Substitutions in an antibody Fv against a DUF1428 protein

The target is a DUF1428 domain-containing protein from Alphaproteobacteria: MSYVNDSVTPVPSDARDAYVASAKQAWALLAEYGALEISENWGDKVPSGQHTDFLRAVDLRDDETIVFSWVRWPDRDTAERCEAAMQNDHRFGALPMPFDGTRMIYGGFTNLFTARADDTPPR

The starting binder is an antibody Fv with chains VH and VL: VH: QVQLQQSGGGLVQPGGSMKIFCAASGFTSEFARIDWVRQSPEKGLEWVAEINKVPKSSETYYAESVKGRFTITRDDSKSRMSLQMNSLRAEDTGIYYCSGLDEDTTYWGQGTTVTVSS VL: DIQLTQTPLSLPVSLGDQASISCRSSQSLYLYWGAYFLHWYLQKPGQSPKLLIYKASNRASGVPDRFSGSGSGTDFTLKISSVEAEDLGVYFCSQNKYFRTFGGGTKLEIK

Modelled complex:
């Protein structure tokens, strides 16, 4: 089963291009370790909720935008090997982080189901 | 279990050369890193050099204070790394540790004293 | 290079006192996947450094629960809730987010 690392990041609203540039550099490293996909999504319509929401989850400030992200791996072991290597591979430490990482949230998830609109196999 | 066994060291004159050794075994991560770290009263703990493993290569790195003078090399046994130290200076005097990083844990050798003095 | 500044340099205590040691980094020690690669060591005379706390707040195996680490970003703290004689020595913070660097050390000693 594939494995996904998801994150929510509060990024300064004027740092979108710097964030994308950083994410592209990170992708080159993640792909080398076996990642299959990265997706970076800039907040547009992110409503507040009654009990909680994306905004409160990261203590979003007035001049910041939510970024919702995922990285897809072939399996958990591949994702965990990359995570264990990050403190040893200096290229990760050299990545620019144009945001306050202390408020970023993230986790690992086992994929339960994936469907694409035109991935209908022959019967 | 991770084990780091050090050997070598001693007294050397300024401008001289010395080689010190670290035999490392028992690491569980395929991307483990092994550092040389030295300690002196003047500078405390100071990173000197490292060898690490990334998906396509093994790589070595050196602190600017030793770059061009110190070299990590393989010794007679491929299970042991060495630190060749050339053009030694008084400020290179200290206790040299090899230190391994394996997942969330760090390990330290017992230390090797290098004294650079006339 | 990532510089680490420890305070205080010397911390005289009586046994049973609470102790608190600060480590400040010249840049954030956050790395991808939400970890702070800041570690704490104790070095006793004539011995190698020994890992106490890894990734800011996790106790290493065999370390008593009177030791705790906290902090985020650039500011980190090691606390000892009740100092015992075996806790005396020099404490170092260290980071390995990038090329490894160390704090200057804090000597925990009896008043």
């Amino acid at each position: 089963m594939s494995y996904v690392n998801d994150s929510v990041t509060p990024v300064p609203s004027d740092a979108r291009d710097a964030y994308v540039a950083s994410a592209k550099q990170a992708w080159a490293l993640l792909a080398e370790y076996g990642a299959l996909e990265i997706s970076e999504n800039w907040g547009d319509k992110v409503p507040s909720g009654q009990h909680t929401d994306f905004l409160r989850a990261v203590d979003l400030r007035d001049d910041e935008t939510i970024v919702f992200s995922w990285v897809r791996w072939p399996d958990r072991d591949t994702a965990e090997r990359c995570e264990a290597a990050m403190q040893n591979d200096h290229r990760f430490g050299a990545l620019p982080m144009p945001f306050d990482g202390t408020r970023m949230i993230y986790g690992g998830f086992t994929n339960l189901f994936t469907a694409r609109a035109d991935d209908t196999p022959p019967r | 279990q991770v084990q780091l066994q050090q050997s070598g060291g001693g007294l050397v004159q300024p401008g001289g050369s010395m080689k010190i050794f670290c035999a490392a075994s028992g690491f569980t991560s395929e991307f483990a890193r092994i550092d040389w770290v030295r300690q002196s009263p003047e500078k405390g703990l100071e990173w000197v050099a490292e060898i690490n493993k990334v998906p396509k290569s093994s790589e070595t790195y050196y602190a600017e204070s030793v770059k061009g003078r110190f070299t990590i090399t393989r010794d007679d046994s491929k299970s042991r790394m060495s630190l060749q130290m050339n053009s030694l200076r008084a400020e290179d005097t200290g206790i040299y540790y090899c230190s391994g990083l394996d997942e969330d844990t760090t390990y330290w050798g017992q230390g090797t004293t290098v004294t650079v003095s006339s | 290079d990532i510089q680490l500044t420890q305070t205080p340099l010397s911390l005289p205590v009586s046994l049973g006192d609470q102790a608190s040691i600060s480590c400040r980094s010249s840049q954030s020690l956050y790395l991808y996947w939400g970890a702070y690669f800041l570690h704490w060591y104790l070095q006793k005379p004539g011995q190698s450094p020994k890992l106490l706390i890894y990734k800011a707040s996790n106790r290493a195996s065999g370390v008593p629960d009177r030791f705790s680490g906290s902090g985020s970003g650039t500011d980190f703290t090691l606390k000892i809730s009740s100092v015992e004689a075996e806790d005396l020595g020099v404490y170092f913070c260290s980071q390995n987010k990038y090329f490894r660097t160390f704090g200057g050390g804090t000597k925990l000693e009896i008043k």

The site centres on the largely helical target stretch from Glu83 to Phe99, flanked by another helix and by strands bearing Asn5, Val71, Trp73 and Tyr106. Numbering is sequential along each chain, and binder residues are marked VH or VL. All structures and outcomes are computed rather than measured, with each substitution's effect inferred from a predicted interface.

If VH Val54Tyr and VL Tyr32Leu are made together, would you expect a stronger or weaker binder? Stronger, by prediction, and this variant becomes the current lead. VH Val54 touches only target Asp89, whereas the larger tyrosine also reaches Ala85 and Asn88. VL 32 shifts from target Leu95 to Met97, a suitably nonpolar partner for leucine. VH Phe31 loses its contacts, so the gains apparently outweigh that cost, though neither substitution can be credited alone.

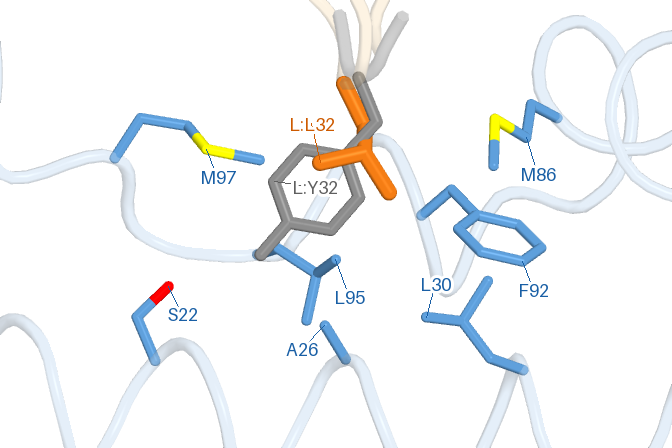
VL Tyr32Leu, with the old side chain gray, the new one orange and target residues, including Leu95 and Met97, blue. Each close-up shows one of several predicted models, with close polar atoms joined by dashes; the text counts only contacts that most of the models share.

Is the VH Arg33Ser variant better, worse or the same as the current lead? Its predicted binding is about the same, so the arginine stays. In this lead it only grazes target Gln87, Asn88 and His90. Serine makes no lasting contact, but there seems to be little to lose.

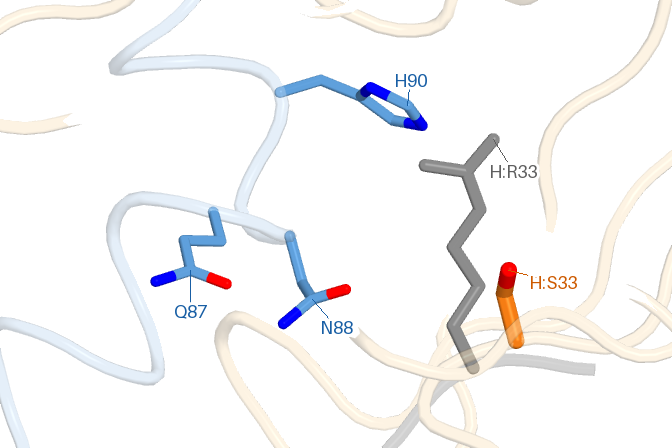
VH Arg33Ser beside target Gln87, Asn88 and His90.

Suppose the current lead acquires VL Leu31Ile: which way would binding move? Probably nowhere; the prediction stays flat and the lead is unchanged. Leucine rests against target Gln87 and Phe92, and isoleucine against Gly93. With side chains of equal size and similar chemistry, this looks like an even trade.

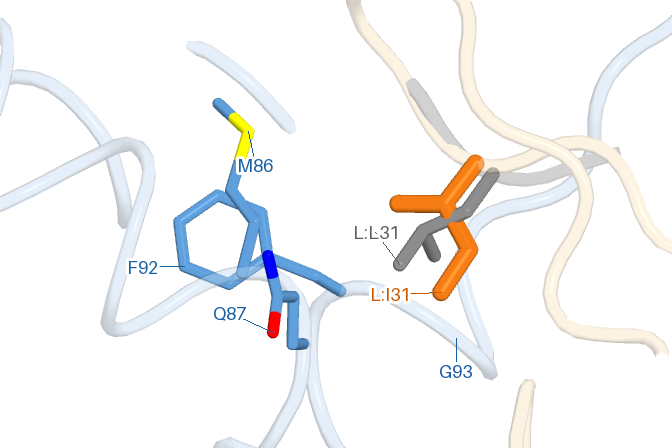
VL Leu31Ile with target Met86, Gln87, Phe92 and Gly93.

Would VL Tyr30Leu help or hurt the interaction? Neither, as modelled here, and the lead stands. Tyrosine lies against target Phe99, Gly101 and Met104, while leucine meets Met97 and Gly101. Nearby, VL Leu32 loses target Met97, so that contact passes from one binder residue to another.

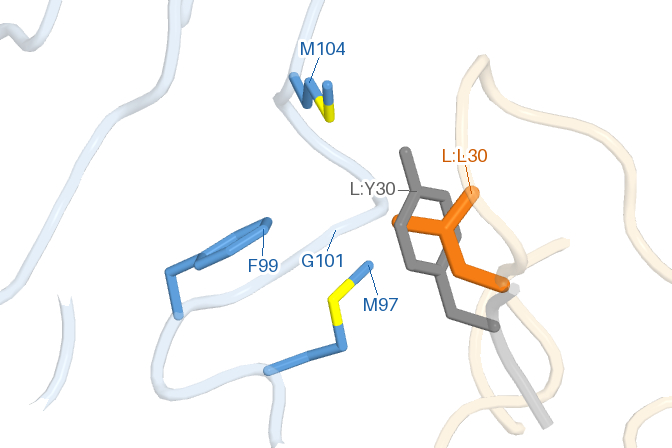
VL Tyr30Leu with target Met97, Phe99, Gly101 and Met104.

Does the VH Asp104Asn variant retain less affinity than the current lead? No, it is predicted to retain about the same, and it is not adopted. Neither side chain at this CDR-H3 position steadily touches the target, which may be why removing the charge matters so little.

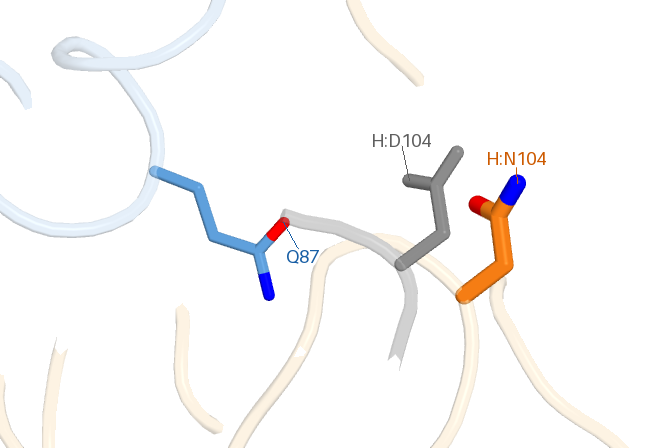
VH Asp104Asn with target Gln87.

Would dropping the variant with VH Asp104Asn and VL Trp33Phe mean missing a better binder? No, its computed binding is comparable, and the lead stays. VH 104 again makes no steady contact. VL Trp33 sits in a mostly hydrophobic patch formed by target Asn5, Leu30, Val71, Trp73, Met86 and Tyr106. Phenylalanine keeps target Asn5, Met86 and a backbone hydrogen bond to Tyr106, so a smaller nonpolar ring appears sufficient.

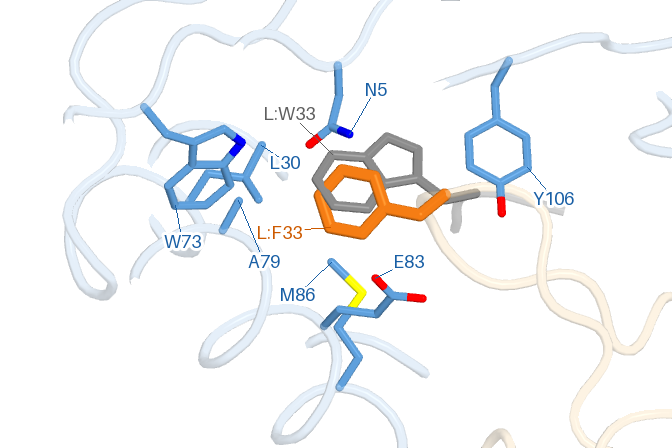
VL Trp33Phe among target Asn5, Leu30, Trp73, Met86 and Tyr106.

If VL Leu31Ile, Trp33Phe and Ala35Ile are combined, is the result a stronger or weaker binder? Stronger, in the prediction, and all three enter the current lead. VL 31 moves from target Gln87 and Phe92 to Met86. VL Phe33 keeps the tryptophan's partners except target Tyr106, and VL Ile35 reaches target Glu83, where alanine has no steady contact. Elsewhere, VL Leu32 gains target Ala26, and VH Arg33 now hydrogen bonds to the backbone of target Gln87 and leans on Asn88.

The first two substitutions are neutral in earlier variants, which makes VL Ile35 a candidate explanation. It is never tested alone, however, and the three may reseat CDR-L1 together.

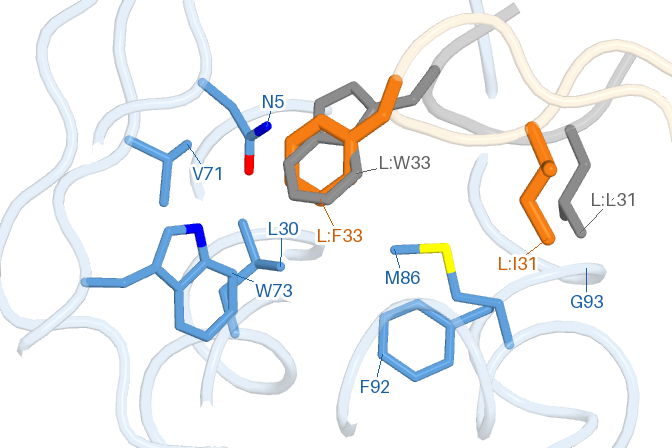
VL Trp33Phe and Leu31Ile with target Leu30, Val71, Trp73, Met86 and Phe92.

Is a variant with VH Ala32Leu, VH Asn52Arg and VL Phe99Leu better, worse or the same for binding? Far worse, by prediction, and it is set aside. VH Leu32 only brushes target Asn88, against which alanine fits. VH Arg52 preserves the hydrogen bond to that residue's backbone and adds one to target His90, which VL Leu99 still touches. Meanwhile VH Tyr54 loses target Tyr33, Ala85 and Asn88. The bulkier VH residues may displace it, although the blame cannot be divided among the three substitutions.

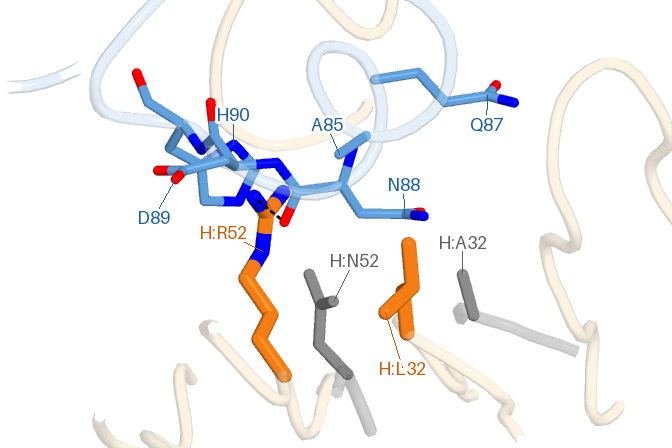
VH Asn52Arg and Ala32Leu near target Ala85, Asn88 and His90.

If the current lead takes on VL Asn96Ser and Phe99Leu, in which direction does binding move? Downward, the prediction says, so neither is kept. Serine hydrogen bonds to target Gln87 as asparagine does, and leucine touches target His90 as phenylalanine does, so the direct contacts do not explain the decline. Amid some gains elsewhere, VL His39 loses its hydrogen bond to target Gln87 and VL Leu32 loses target Ala26, which may contribute.

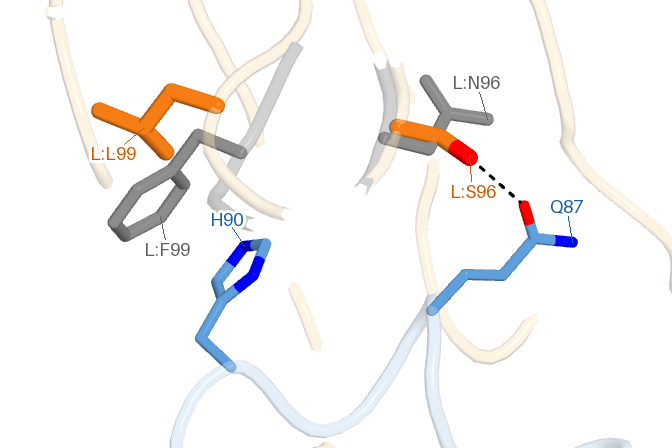
VL Asn96Ser and Phe99Leu with target Gln87 and His90.

Would VH Arg33Ile help or hurt? It is predicted to hurt, and arginine remains. Isoleucine still meets target Asn88, but its side chain cannot hydrogen bond to the Gln87 backbone. Although new contacts form elsewhere, VL His39 and VL Asn96 also lose their bonds to target Gln87, and VL Lys55 loses its salt bridge with target Glu83. Serine is tolerated in the earlier lead, where arginine is hardly engaged, so this position probably matters once its hydrogen bond has formed.

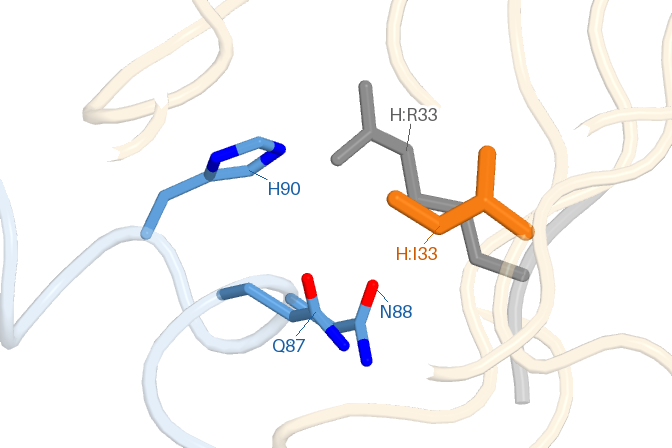
VH Arg33Ile beside target Gln87, Asn88 and His90.

Does a variant with VL Tyr30Gly and Leu32Ile hold less affinity than the current lead? No, its expected affinity is about the same, and the lead is unchanged. Glycine gives up the tyrosine's contacts with target Phe99, Gly101 and Met104 and scarcely reaches Met97. VL Ile32 keeps target Leu30, Met86 and Phe92 but loses Ala26, Leu95 and Met97. The contacts do not explain why so much packing can go, but the tyrosine seems dispensable.

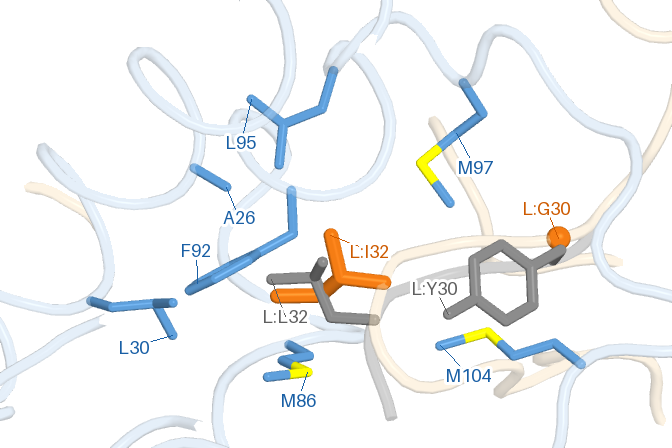
VL Leu32Ile and Tyr30Gly with target Leu30, Met86, Phe92, Met97 and Met104.

Would passing over the combination of VL Leu32Ile, Gly34Val and Phe99Leu mean missing a better binder? No, modelled binding declines, and the lead stands. VL Ile32 holds only target Leu30 and Met86. VL Val34 meets target Met104 and Tyr106, where glycine just skims Tyr106, and VL Leu99 stays on target His90. VL Phe99Leu has now appeared in three poorer variants, suggesting that an aromatic ring suits the histidine better, though other substitutions always accompany it.

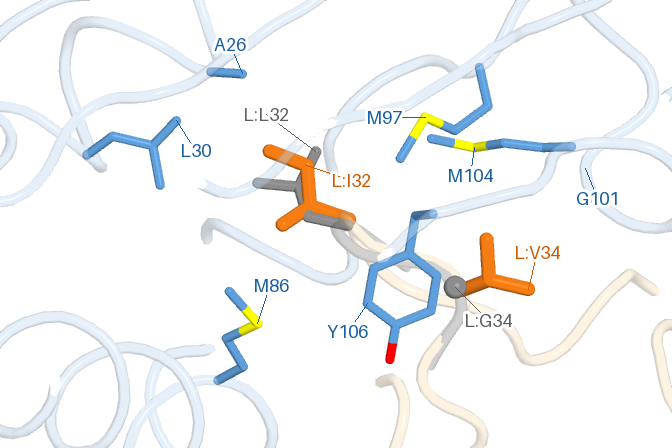
VL Leu32Ile and Gly34Val with target Leu30, Met86, Met104 and Tyr106.

With VH Ala32Asn, would you call the result a stronger or weaker binder? Neither; it is predicted to be comparable, and alanine stays. Alanine rests on target Asn88, while asparagine makes only glancing contact with it. That small patch of packing probably contributes little.

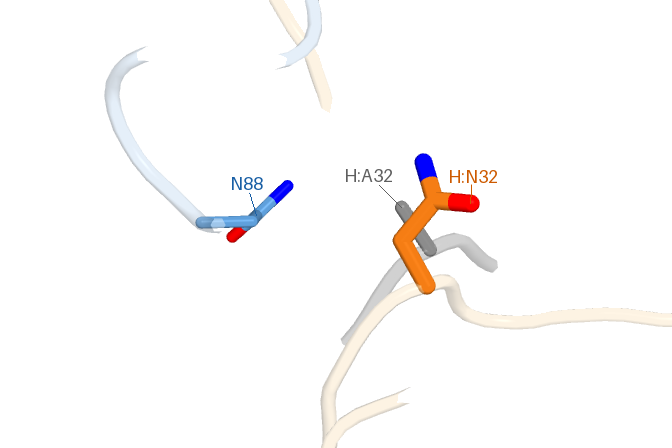
VH Ala32Asn next to target Asn88.

Is the variant carrying VH Pro55Glu, VL Phe33His and VL Tyr98Thr better, worse or the same as the current lead? Its predicted binding is far worse, and it is discarded. VH 55 leaves target Arg91 for a faint contact with Glu32, a like charge. VL His33 hydrogen bonds to target Asn5 but abandons Leu30, Val71, Trp73 and Met86. VL Thr98 loses target His90, and VH Tyr54 loses target Tyr33 and Ala85. A new polar bond seems poor compensation for packing lost in several places at once.

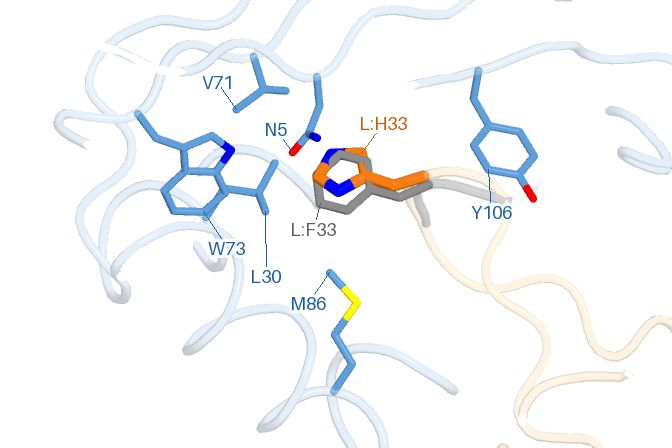
VL Phe33His among target Asn5, Leu30, Val71, Trp73 and Met86.

Imagine the current lead with VL Tyr30Met, Phe33His and Phe37His: where would binding go? Most likely downward, as computed, so none is carried forward. VL Met30 keeps target Met97 and Gly101 but not Phe99 or Met104. VL His33 touches only target Tyr106, and VL His37 keeps target Gln87 while losing Met86. VH Arg33 also loses its bond to the target backbone. Histidine is plausibly too polar for the surface around target Met86, although no variant tests it alone.

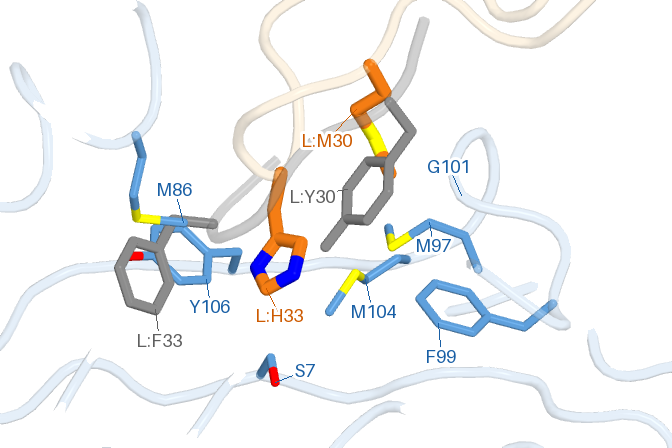
VL Phe33His and Tyr30Met with target Met86, Met97, Gly101 and Tyr106.

Would VH Lys53Leu help or hurt the interaction? Neither, according to the prediction, and lysine stays. Although VH 52 and 54 both engage the target, neither lysine nor leucine between them does so steadily, which probably leaves the interface indifferent to the swap.

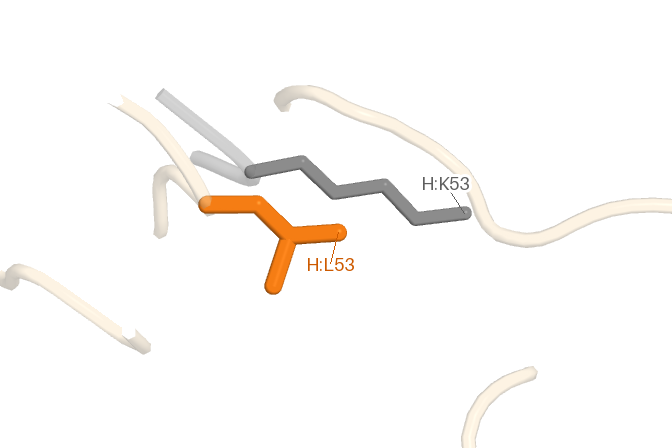
VH Lys53Leu, with no target residue close enough to draw.

Does VL Tyr30Leu, made on the current lead, leave it with less affinity? No, it is predicted to hold more, and this variant takes the lead. Leucine keeps target Met97, Phe99 and Met104, giving up only Gly101, and VL Gly34 gains a backbone hydrogen bond to target Tyr106. A compact hydrophobic side chain may suit these nonpolar partners while letting the loop settle. The same substitution is neutral in the earlier lead, so its benefit appears to depend on the changes at VL 31, 33 and 35.

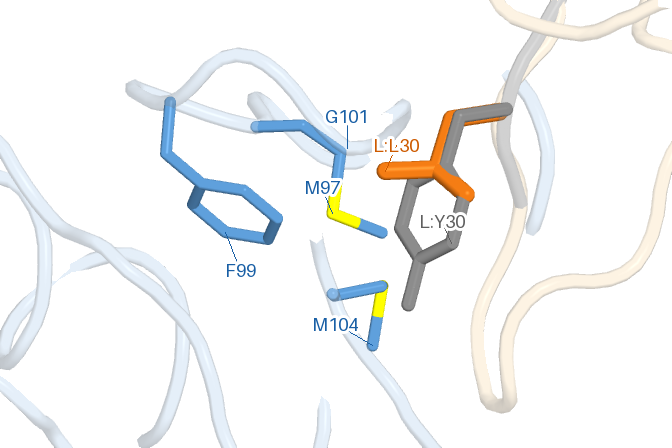
VL Tyr30Leu against target Met97, Phe99, Gly101 and Met104.

This variant is the best overall and is predicted to bind far better than the starting design. It carries VH Val54Tyr together with VL Tyr30Leu, Leu31Ile, Tyr32Leu, Trp33Phe and Ala35Ile.

Its sequence is: VH: QVQLQQSGGGLVQPGGSMKIFCAASGFTSEFARIDWVRQSPEKGLEWVAEINKYPKSSETYYAESVKGRFTITRDDSKSRMSLQMNSLRAEDTGIYYCSGLDEDTTYWGQGTTVTVSS VL: DIQLTQTPLSLPVSLGDQASISCRSSQSLLILFGIYFLHWYLQKPGQSPKLLIYKASNRASGVPDRFSGSGSGTDFTLKISSVEAEDLGVYFCSQNKYFRTFGGGTKLEIK

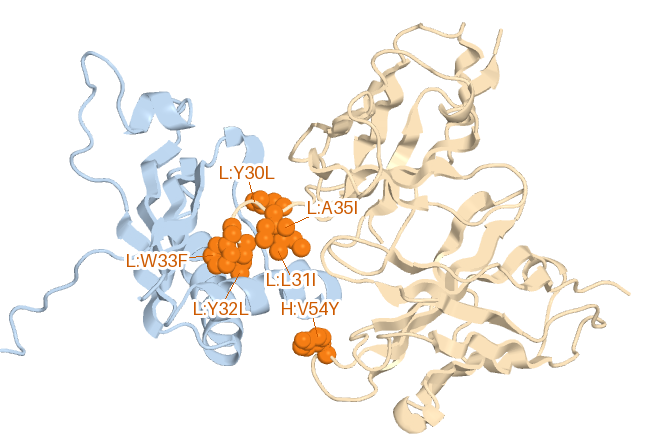
The whole final complex, with the target pale blue, the binder pale orange and side chains that differ from the start as orange spheres.

Against this target, the predictions favor a hydrophobic CDR-L1. That means leucine at VL 30 and 32 for the surface around target Met97, a nonpolar aromatic ring at VL 33 toward target Val71 and Trp73, and VL Ile31 and Phe37 on target Met86. VL Gly34 and Ile35 complete a loop whose residues are best judged together.

On the polar stretch from target Gln87 to His90, they favor hydrogen bonding from VH Arg33, Glu50 and Asn52 and from VL Asn96, surrounded by aromatic rings at VH 54, VL 98 and VL 99. They disfavor isoleucine in place of an engaged VH Arg33. Less certainly, because these come only in combinations, they argue against histidine at VL 33 or 37, valine at VL 34, serine at VL 96, glutamate at VH 55, added bulk at VH 32 and 52 together, and removing the rings beside target His90.